Mutating a nanobody against a colicin D immunity protein domain

The target is a bacterial colicin D immunity protein domain-containing protein.

Target sequence: MTKREQLYYLLEAFKRGEYDIPTFCEAYQDVFYPDIPYDELTHSELAVFDALGEVVARFSPHEDDFKACPGFYRTAKEIEAAIQKASSDLSKQS

Starting nanobody, numbered sequentially rather than by an antibody scheme: DVQLQESGGGLVQAGGSLRLSCAASGSSIILYYVGWWRQAPGKEREFVARIFGLGRGRLADSVKGRFTISIDSAENTLALQMNRLKPEDTAVYYCFAGRGGRYWGQGTQVTVSS

The two are predicted to dock like this:
């Protein structure tokens, strides 16, 4: 699978319920960082995947993280919303 | 835009320690997903460690308990402390930063003799 195909696969697998939030976040970061060839993605696709990457990288299941660094970490609900937004944004680019 | 300069590589005996440093210029390193990847001769580049801003660092299973990743925001540097080095850690180590673009350092050689 190309890196592009792996990113789309992760979004679809999450929608099918094959990944929980922590597992999705790990898998996404391992695919998206460091090695996305710019030639595989359009500018619009890259913008969506970059935006999702910033949210995913800030995911924490730990209440203490939110207390220690207000406004930095993201909840599971915020990750889910970001995944839904990314999927919606990508479908509109066809 | 960020430029990355690695340092601290070298030759060390098994069981020894090295500290790699990655100096960032042009932008604040805490705004980036940053980390270290390594490549041994004839092998694919592999993940070693990553960290984002104020977040927790993540380490590859093969280096957990031996390596530590950290950011020094005052010096605008990413560091990798490598303890209890093994010959299997021998590789070129690359600093990476990602946000909109992808930025790689030039690599620094780490050689661990038995």
């Amino acid at each position: 699978m190309t890196k592009r195909e792996q990113l789309y696969y992760l979004l679809e697998a999450f929608k099918r319920g094959e990944y929980d939030i922590p597992t999705f976040c790990e898998a996404y970061q391992d695919v998206f960082y460091p090695d996305i060839p710019y030639d595989e993605l359009t500018h619009s696709e890259l913008a969506v995947f970059d935006a999702l990457g910033e949210v995913v990288a800030r995911f924490s299941p730990h209440e203490d993280d939110f207390k220690a660094c207000p406004g930095f970490y993201r909840t599971a609900k915020e990750i889910e919303a970001a995944i839904q937004k990314a999927s919606s944004d990508l479908s509109k680019q066809s | 835009d960020v430029q990355l300069q690695e340092s601290g590589g070298g030759l060390v005996q098994a069981g020894g320690s090295l500290r790699l440093s990655c100096a960032a210029s042009g932008s604040s390193i805490i705004l980036y997903y940053v980390g270290w990847w390594r490549q041994a001769p004839g092998k694919e580049r592999e993940f070693v460690a990553r960290i984002f801003g104020l977040g927790r660092g993540r380490l590859a299973d093969s280096v957990k308990g031996r390596f530590t990743i950290s950011i020094d925001s005052a010096e605008n540097t990413l560091a990798l402390q490598m303890n209890r080095l093994k010959p299997e850690d021998t590789a070129v180590y690359y600093c990476f930063a990602g946000r909109g673009g992808r930025y790689w350092g030039q690599g620094t050689q780490v050689t661990v003799s038995s």

All structures and outcomes here are a structural model's predictions, plausible but untested by experiment.

Round 1 mutates the nanobody's Arg50 to Asn in CDR2, and the variant is predicted to bind worse. Arg50 forms salt bridges with the target's Glu26 and Asp30, and both hydrogen bonds to and lies against target Gln29. With Asn, the model finds no reliable placement for the nanobody. A short, neutral amide probably cannot replace a long, positive side chain on this acidic stretch of helix. The starting design stays.

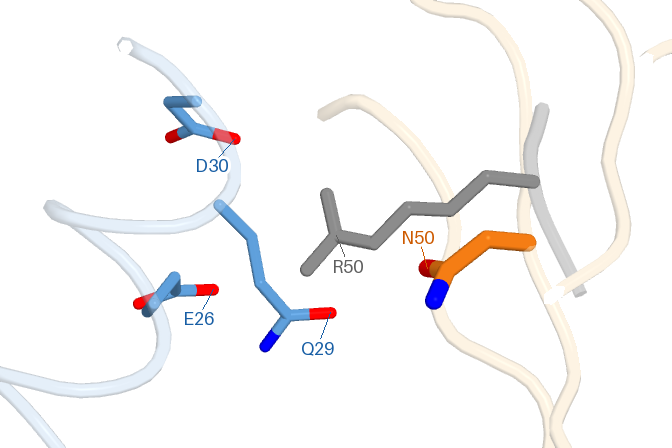
Arg50 to Asn, with the old side chain in gray, the new one in orange, and target Glu26, Gln29 and Asp30 in blue. Here and below, any dashes link polar atoms that lie close in one sampled model; a bond that most other predictions lack is treated as absent in the text.

Round 2 changes Leu54 to Pro, also in CDR2, which is computed to be favorable. Leucine rests on the target's Cys69 and makes a backbone hydrogen bond to target Tyr73. Proline keeps both and adds packing against target Phe72. Its compact ring suits an aromatic neighbor, and its restricted backbone may also steady the loop. Pro54 is carried forward.

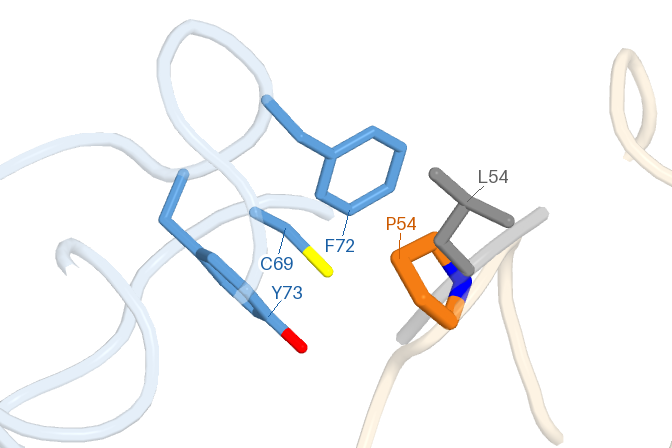
Leu54 to Pro beside target Cys69, Phe72 and Tyr73.

Round 3 pairs Phe52 to Tyr with Gly55 to Asn in CDR2, and the result is expected to be a stronger binder than the best design so far. Tyr52 covers the target's Ala57, Arg58 and Phe72, just as Phe did. Gly55 only grazed target Tyr73, whereas Asn55 packs against that ring and hydrogen bonds to the backbone of target Ala57. The new contacts point to Asn55, but the two effects cannot be separated here. Both mutations are kept.

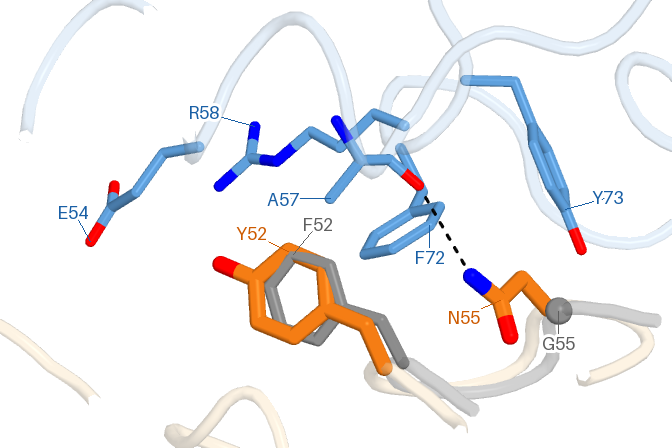
Phe52 to Tyr and Gly55 to Asn among target Glu54, Ala57, Arg58, Phe72 and Tyr73.

Round 4 tries Gly100 to Leu in CDR3. By the model, this variant is much less likely to bind. Gly100 makes a backbone hydrogen bond to the target's Tyr38, and with leucine no convincing complex emerges. The loop, as it sits in this design, may have trouble accommodating a side chain, though the contacts do not settle the cause. The mutation is set aside.

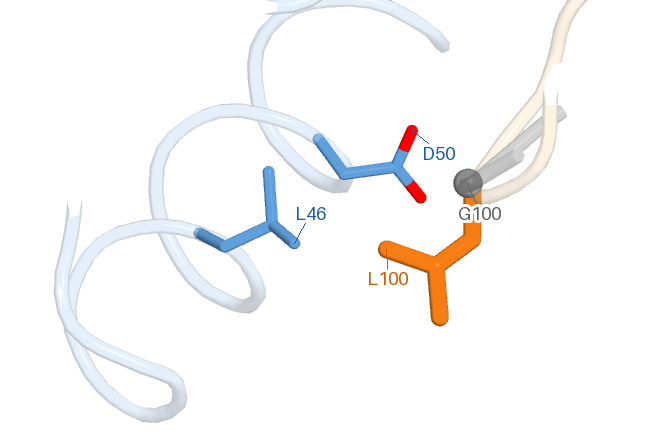
Gly100 to Leu near target Leu46 and Asp50.

In round 5, Arg102 to Tyr in CDR3 is predicted to be strongly deleterious. The arginine hydrogen bonds to the backbone of the target's Phe32 and Pro34 and lies along its Tyr33 and Ile36. With tyrosine, the binding mode becomes uncertain. A flexible arginine can donate hydrogen bonds to several backbone carbonyls at once, which a stiff phenol probably cannot imitate. Arg102 stays.

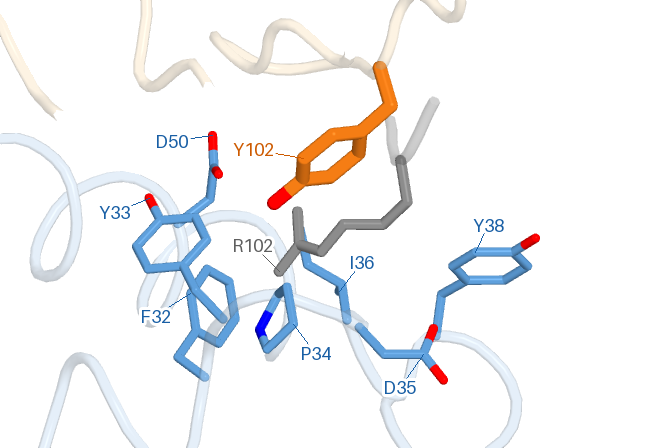
Arg102 to Tyr with target Phe32 through Ile36, Tyr38 and Asp50.

Round 6 combines Tyr33 to Trp in CDR1, Pro54 to Ile in CDR2 and Arg102 to Gln in CDR3, and is predicted to bind far worse. The nanobody's Tyr33 had been touching the target's Gln29, Tyr33 and Ala57, Pro54 sat on target Cys69 and Phe72, and Arg102 held the target backbone at Phe32 and Pro34. The triple mutant has no dependable docking position. Added bulk, a looser loop or the lost charge could each be responsible, and none of the mutations is kept.

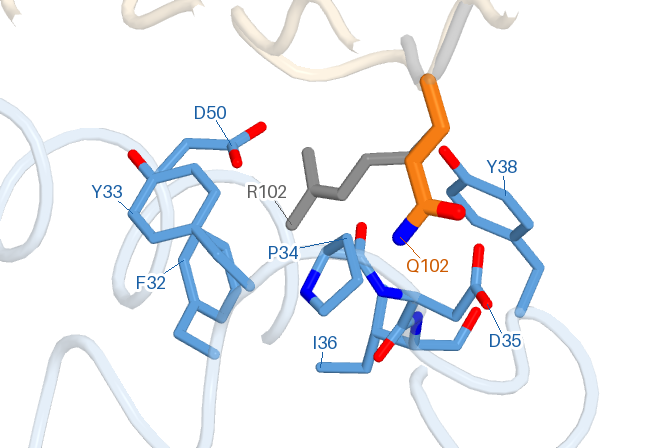
Arg102 to Gln, laid onto the earlier design's pose, with target Phe32 through Ile36, Tyr38 and Asp50.

Round 7 takes the nanobody's Tyr33 to Glu, which is computed to be highly unfavorable. The ring that packed against the target's Gln29, Tyr33 and Ala57 is gone, and the model no longer settles on an interface. The likely problem is burying a carboxylate against a mostly nonpolar spot on an otherwise acidic surface. The best design so far is unchanged.

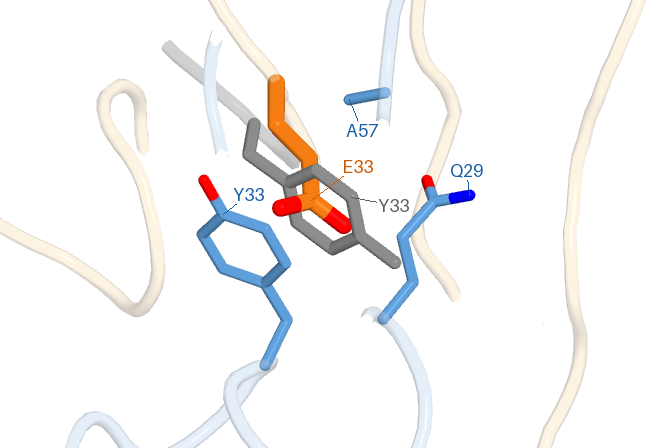
Nanobody Tyr33 to Glu facing target Gln29, Tyr33 and Ala57.

Round 8 makes three adjacent CDR2 mutations, Tyr52 to Phe, Gly53 to Phe and Pro54 to Gly. A much weaker binder is expected, and it is discarded. Beforehand, Tyr52 and Pro54 both press on the target's Phe72 while Gly53 just brushes it; afterward, the complex is too uncertain to read. Phe52 was accommodated earlier, so suspicion falls more on crowding at 53 or the loss of the proline ring.

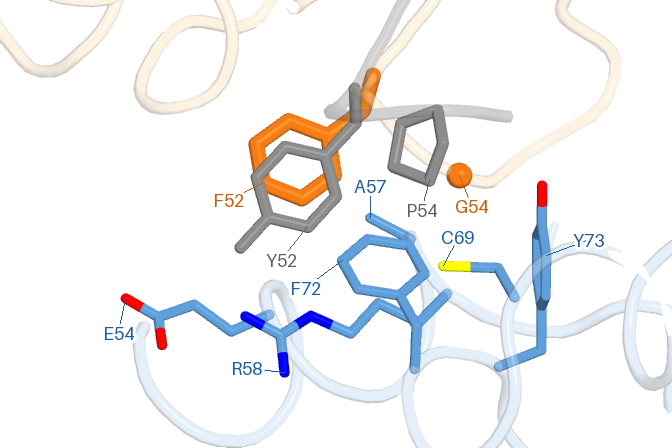
Tyr52 to Phe and Pro54 to Gly with target Glu54, Ala57, Arg58, Cys69, Phe72 and Tyr73.

Round 9 mutates Gly100 to Asp, and the model finds binding far less likely. The glycine's backbone hydrogen bond to target Tyr38 gives way to a complex with no well-defined geometry. Aspartate would put a negative charge near the target's Asp50, so repulsion may add to any difficulty in fitting a side chain here. It is not carried forward.

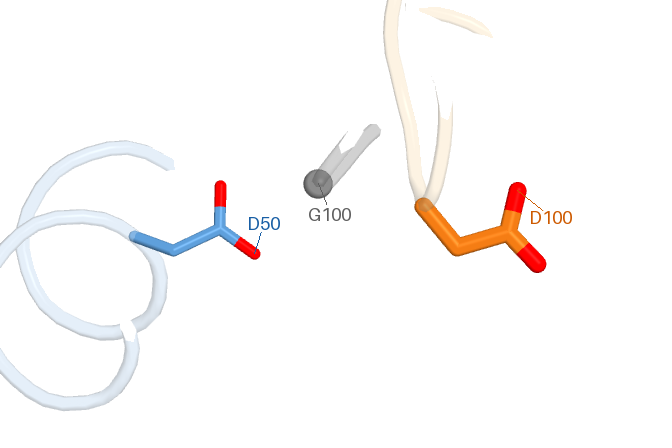
Gly100 to Asp next to target Asp50.

Round 10 changes the nanobody's Tyr33 to Ile and is predicted to be beneficial. Isoleucine gives up the contact with target Gln29 but still packs on target Tyr33 and Ala57, and the nanobody's Asn55 gains a backbone hydrogen bond to target Tyr73. Taken with the glutamate result, this suggests the position needs a hydrophobic surface but not necessarily a ring. The smaller residue may also let CDR2 seat better. Ile33 joins the best design so far.

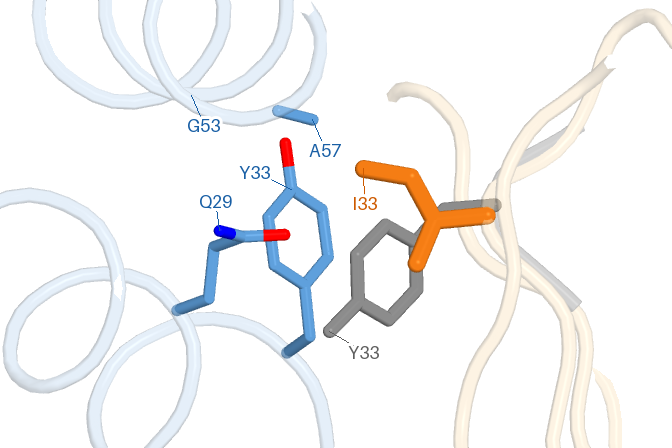
Nanobody Tyr33 to Ile with target Gln29, Tyr33, Gly53 and Ala57.

Round 11 introduces Gly53 to Ile and Pro54 to Leu, a pair predicted to bind much worse. Ile53 now packs on the target's Phe72, which glycine hardly reached. Leu54 keeps its contacts with target Cys69 and Tyr73 but lacks proline's contact with Phe72, and the nanobody's Asn55 stops packing on Tyr73. The added contact seems to come at the expense of the rest of the loop's fit. Both mutations are dropped.

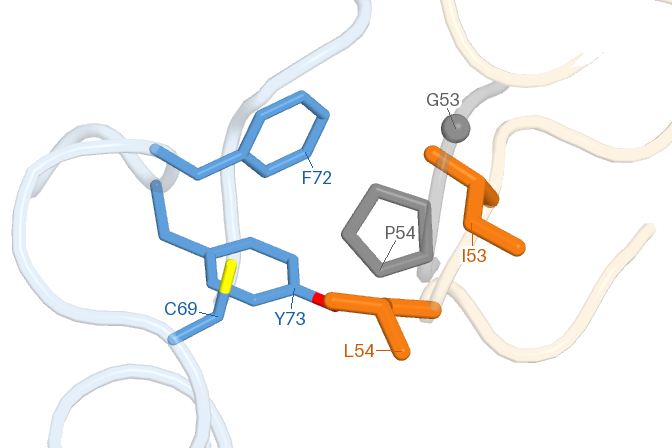
Gly53 to Ile and Pro54 to Leu against target Cys69, Phe72 and Tyr73.

Round 12 brings together Ile30 to Ser in CDR1, Asn55 to Ala and Gly100 to Leu. The set is computed to be very unfavorable and is not kept. Position 30 has no lasting contact with the target either way. Ala55 touches target Phe72 and Tyr73 but loses the hydrogen bonds Asn55 made to target Ala57 and Tyr73. Leu100 retains the backbone hydrogen bond that glycine makes to target Asp50 in this background, packs on that residue, and adds a backbone bond to target Tyr38.

Elsewhere, the nanobody's Arg99 gains a salt bridge to target Asp50 and packing on Glu54, and its Arg56 packs on target Asp65. Meanwhile Pro54 stops packing on target Tyr73, and Arg102 lets go of target Phe32 and Tyr33. The missing Asn55 hydrogen bonds are a plausible cause, though this round alone cannot show it.

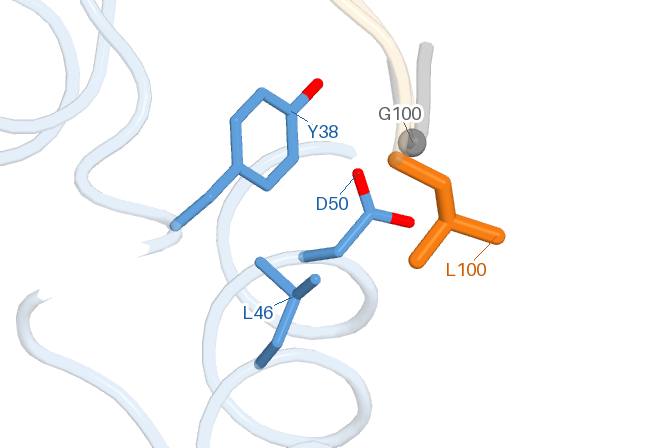
Gly100 to Leu with target Tyr38, Leu46 and Asp50.

Round 13 mutates the nanobody's Arg50 to Thr, Pro54 to Leu and Arg58 to His, and a far weaker binder is expected. Both arginines had formed salt bridges with the target's Glu26 and Asp30, while Pro54 sat on target Cys69, Phe72 and Tyr73. The variant cannot be docked with any certainty. Stripping the positive charge that faces the acidic pair is a likely reason, and leucine had already fared worse than proline at 54. All three revert.

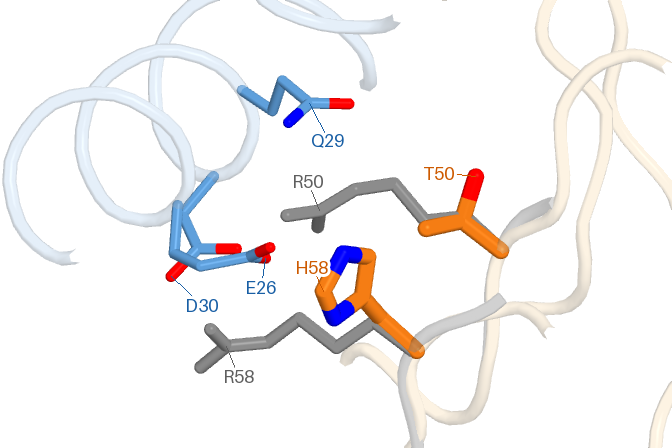
Arg50 to Thr and Arg58 to His, laid onto the earlier design's pose, with target Glu26, Gln29 and Asp30.

In round 14, Ser28 to Thr in CDR1 is predicted to be neutral. Neither residue makes a persistent contact with the target, so an extra methyl group presumably has little to act on. The best design so far stays as it is.

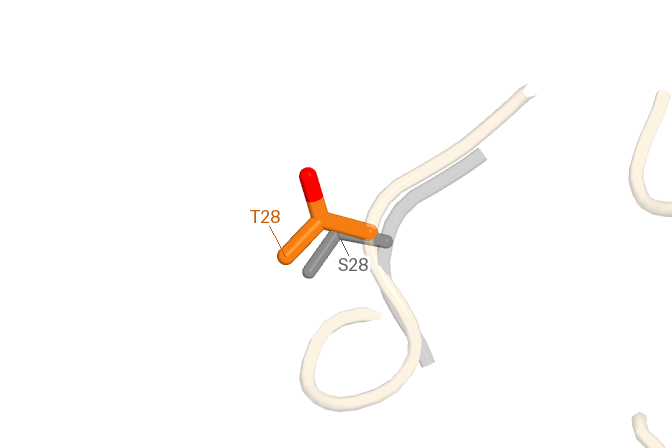
Ser28 to Thr, with no target residue close enough to be drawn.

Round 15 combines Ser28 to Thr, Ile30 to Ser and Gly100 to Leu. This variant is predicted to bind better, and all three mutations are adopted. Positions 28 and 30 stay off the interface. Leu100 keeps the backbone hydrogen bond to target Asp50, packs against it and adds a backbone bond to target Tyr38. Its neighbor Arg99 gains a salt bridge with target Asp50 and packs on Asp50 and Glu54. In exchange, target Tyr73 loses Pro54's packing and Asn55's backbone bond, and Arg102 loses its bond to target Phe32.

The contacts point to Leu100, although the CDR1 mutations may contribute. Since Leu100 was strongly disfavored in round 4, its effect seems to depend on the background, possibly on Ile33. The round 12 variant differs from this one only at 55 and at the apparently neutral position 28, which strengthens the case for Asn55.

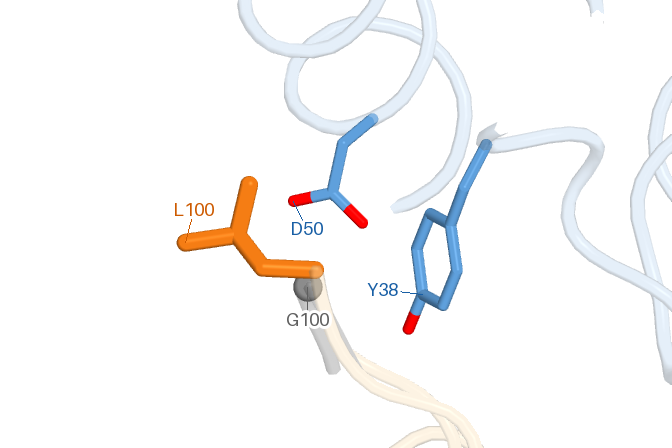
Gly100 to Leu beside target Tyr38 and Asp50.

Round 16 changes Pro54 to Met and Asn55 to Phe, leaving the nanobody much less likely to bind, by the model. Pro54 had packed on target Cys69 and Phe72, and Asn55 had bonded to the backbone of target Ala57 while resting on Tyr73. No trustworthy arrangement is found for the replacements. Larger hydrophobic groups probably cannot make up for the loop shape and the amide hydrogen bond, and neither is kept.

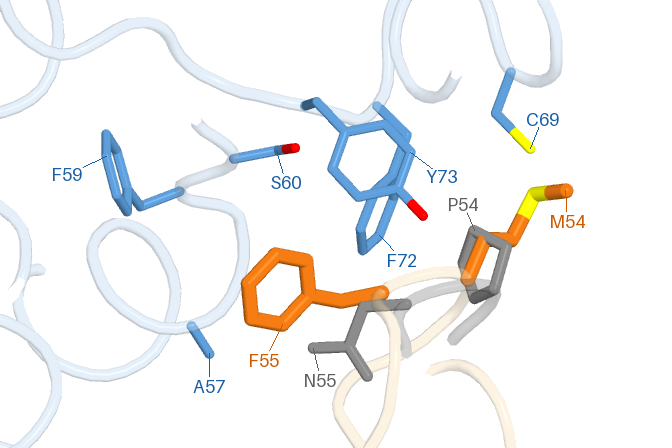
Pro54 to Met and Asn55 to Phe, laid onto the earlier design's pose, with target Ala57, Phe59, Ser60, Cys69, Phe72 and Tyr73.

Round 17 mutates Arg50 to Gly and Arg56 to Ser in CDR2, plus Phe96 to Gly in CDR3. The combination is predicted to be severely deleterious and is rejected. Arg50 had engaged the target's Gln29 and Asp30, Arg56 had paired with target Asp65 and leaned on His62, and Phe96 had covered target Tyr33 and Pro34. Without them the model cannot place the nanobody reliably. Lost charge pairing and lost packing could both matter, in unknown shares.

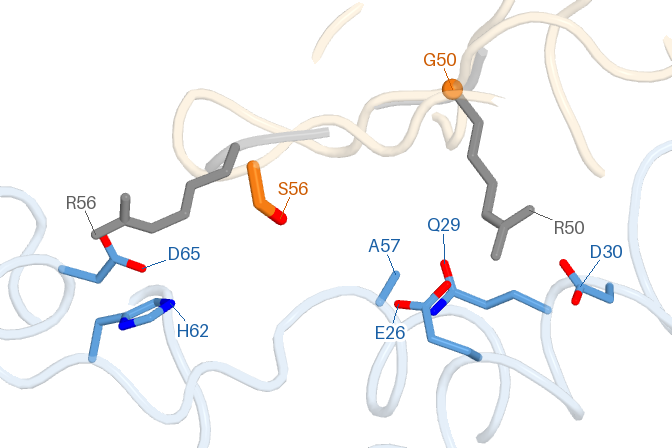
Arg50 to Gly and Arg56 to Ser, laid onto the earlier design's pose, with target Glu26, Gln29, Asp30, Ala57, His62 and Asp65.

The best design overall comes from round 15 and is predicted to bind far better than the start, with a confidently modelled interface. It carries Ser28 to Thr, Ile30 to Ser, Tyr33 to Ile, Phe52 to Tyr, Leu54 to Pro, Gly55 to Asn and Gly100 to Leu.

Final sequence: DVQLQESGGGLVQAGGSLRLSCAASGSTISLYIVGWWRQAPGKEREFVARIYGPNRGRLADSVKGRFTISIDSAENTLALQMNRLKPEDTAVYYCFAGRLGRYWGQGTQVTVSS

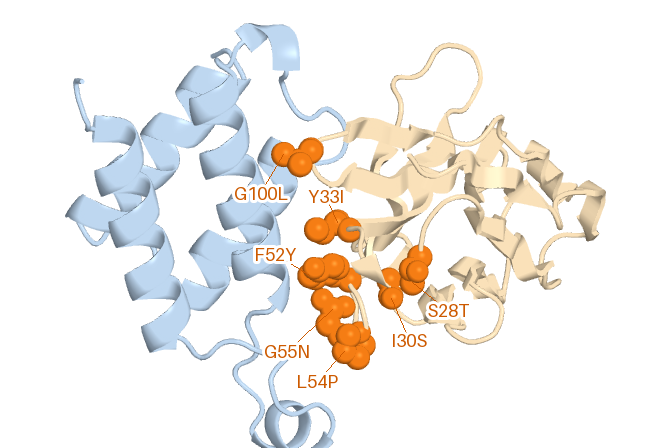
The whole final complex, with the target in pale blue, the nanobody in pale orange and the side chains that differ from the start as orange spheres.

Against this target, the predictions favor a binder that meets the acidic surface with arginines. The nanobody's Arg50, Arg58, Arg56 and Arg99 pair with target Asp30, Glu26, Asp65 and Asp50, respectively, and Arg102 lies along target Asp35, Ile36 and Tyr38. Of these, only 50 and 102 were tested alone. Around target Tyr33 and Pro34, the model favors hydrophobic packing from Ile33, Phe96 and the framework residues Trp37 and Trp104.

For the target patch of Ala57, Cys69, Phe72 and Tyr73, the preferred CDR2 has an aromatic at 52, glycine at 53, proline at 54 and a hydrogen-bonding asparagine at 55. In the final model, Tyr52 also hydrogen bonds to target Glu54. Leucine at nanobody position 100 is favored only in some backgrounds, while 28 and 30 carry no steady contacts. The predictions argue against acidic residues at binder positions 33 and 100, bulky replacements across 53 to 55, and giving up the interface arginines.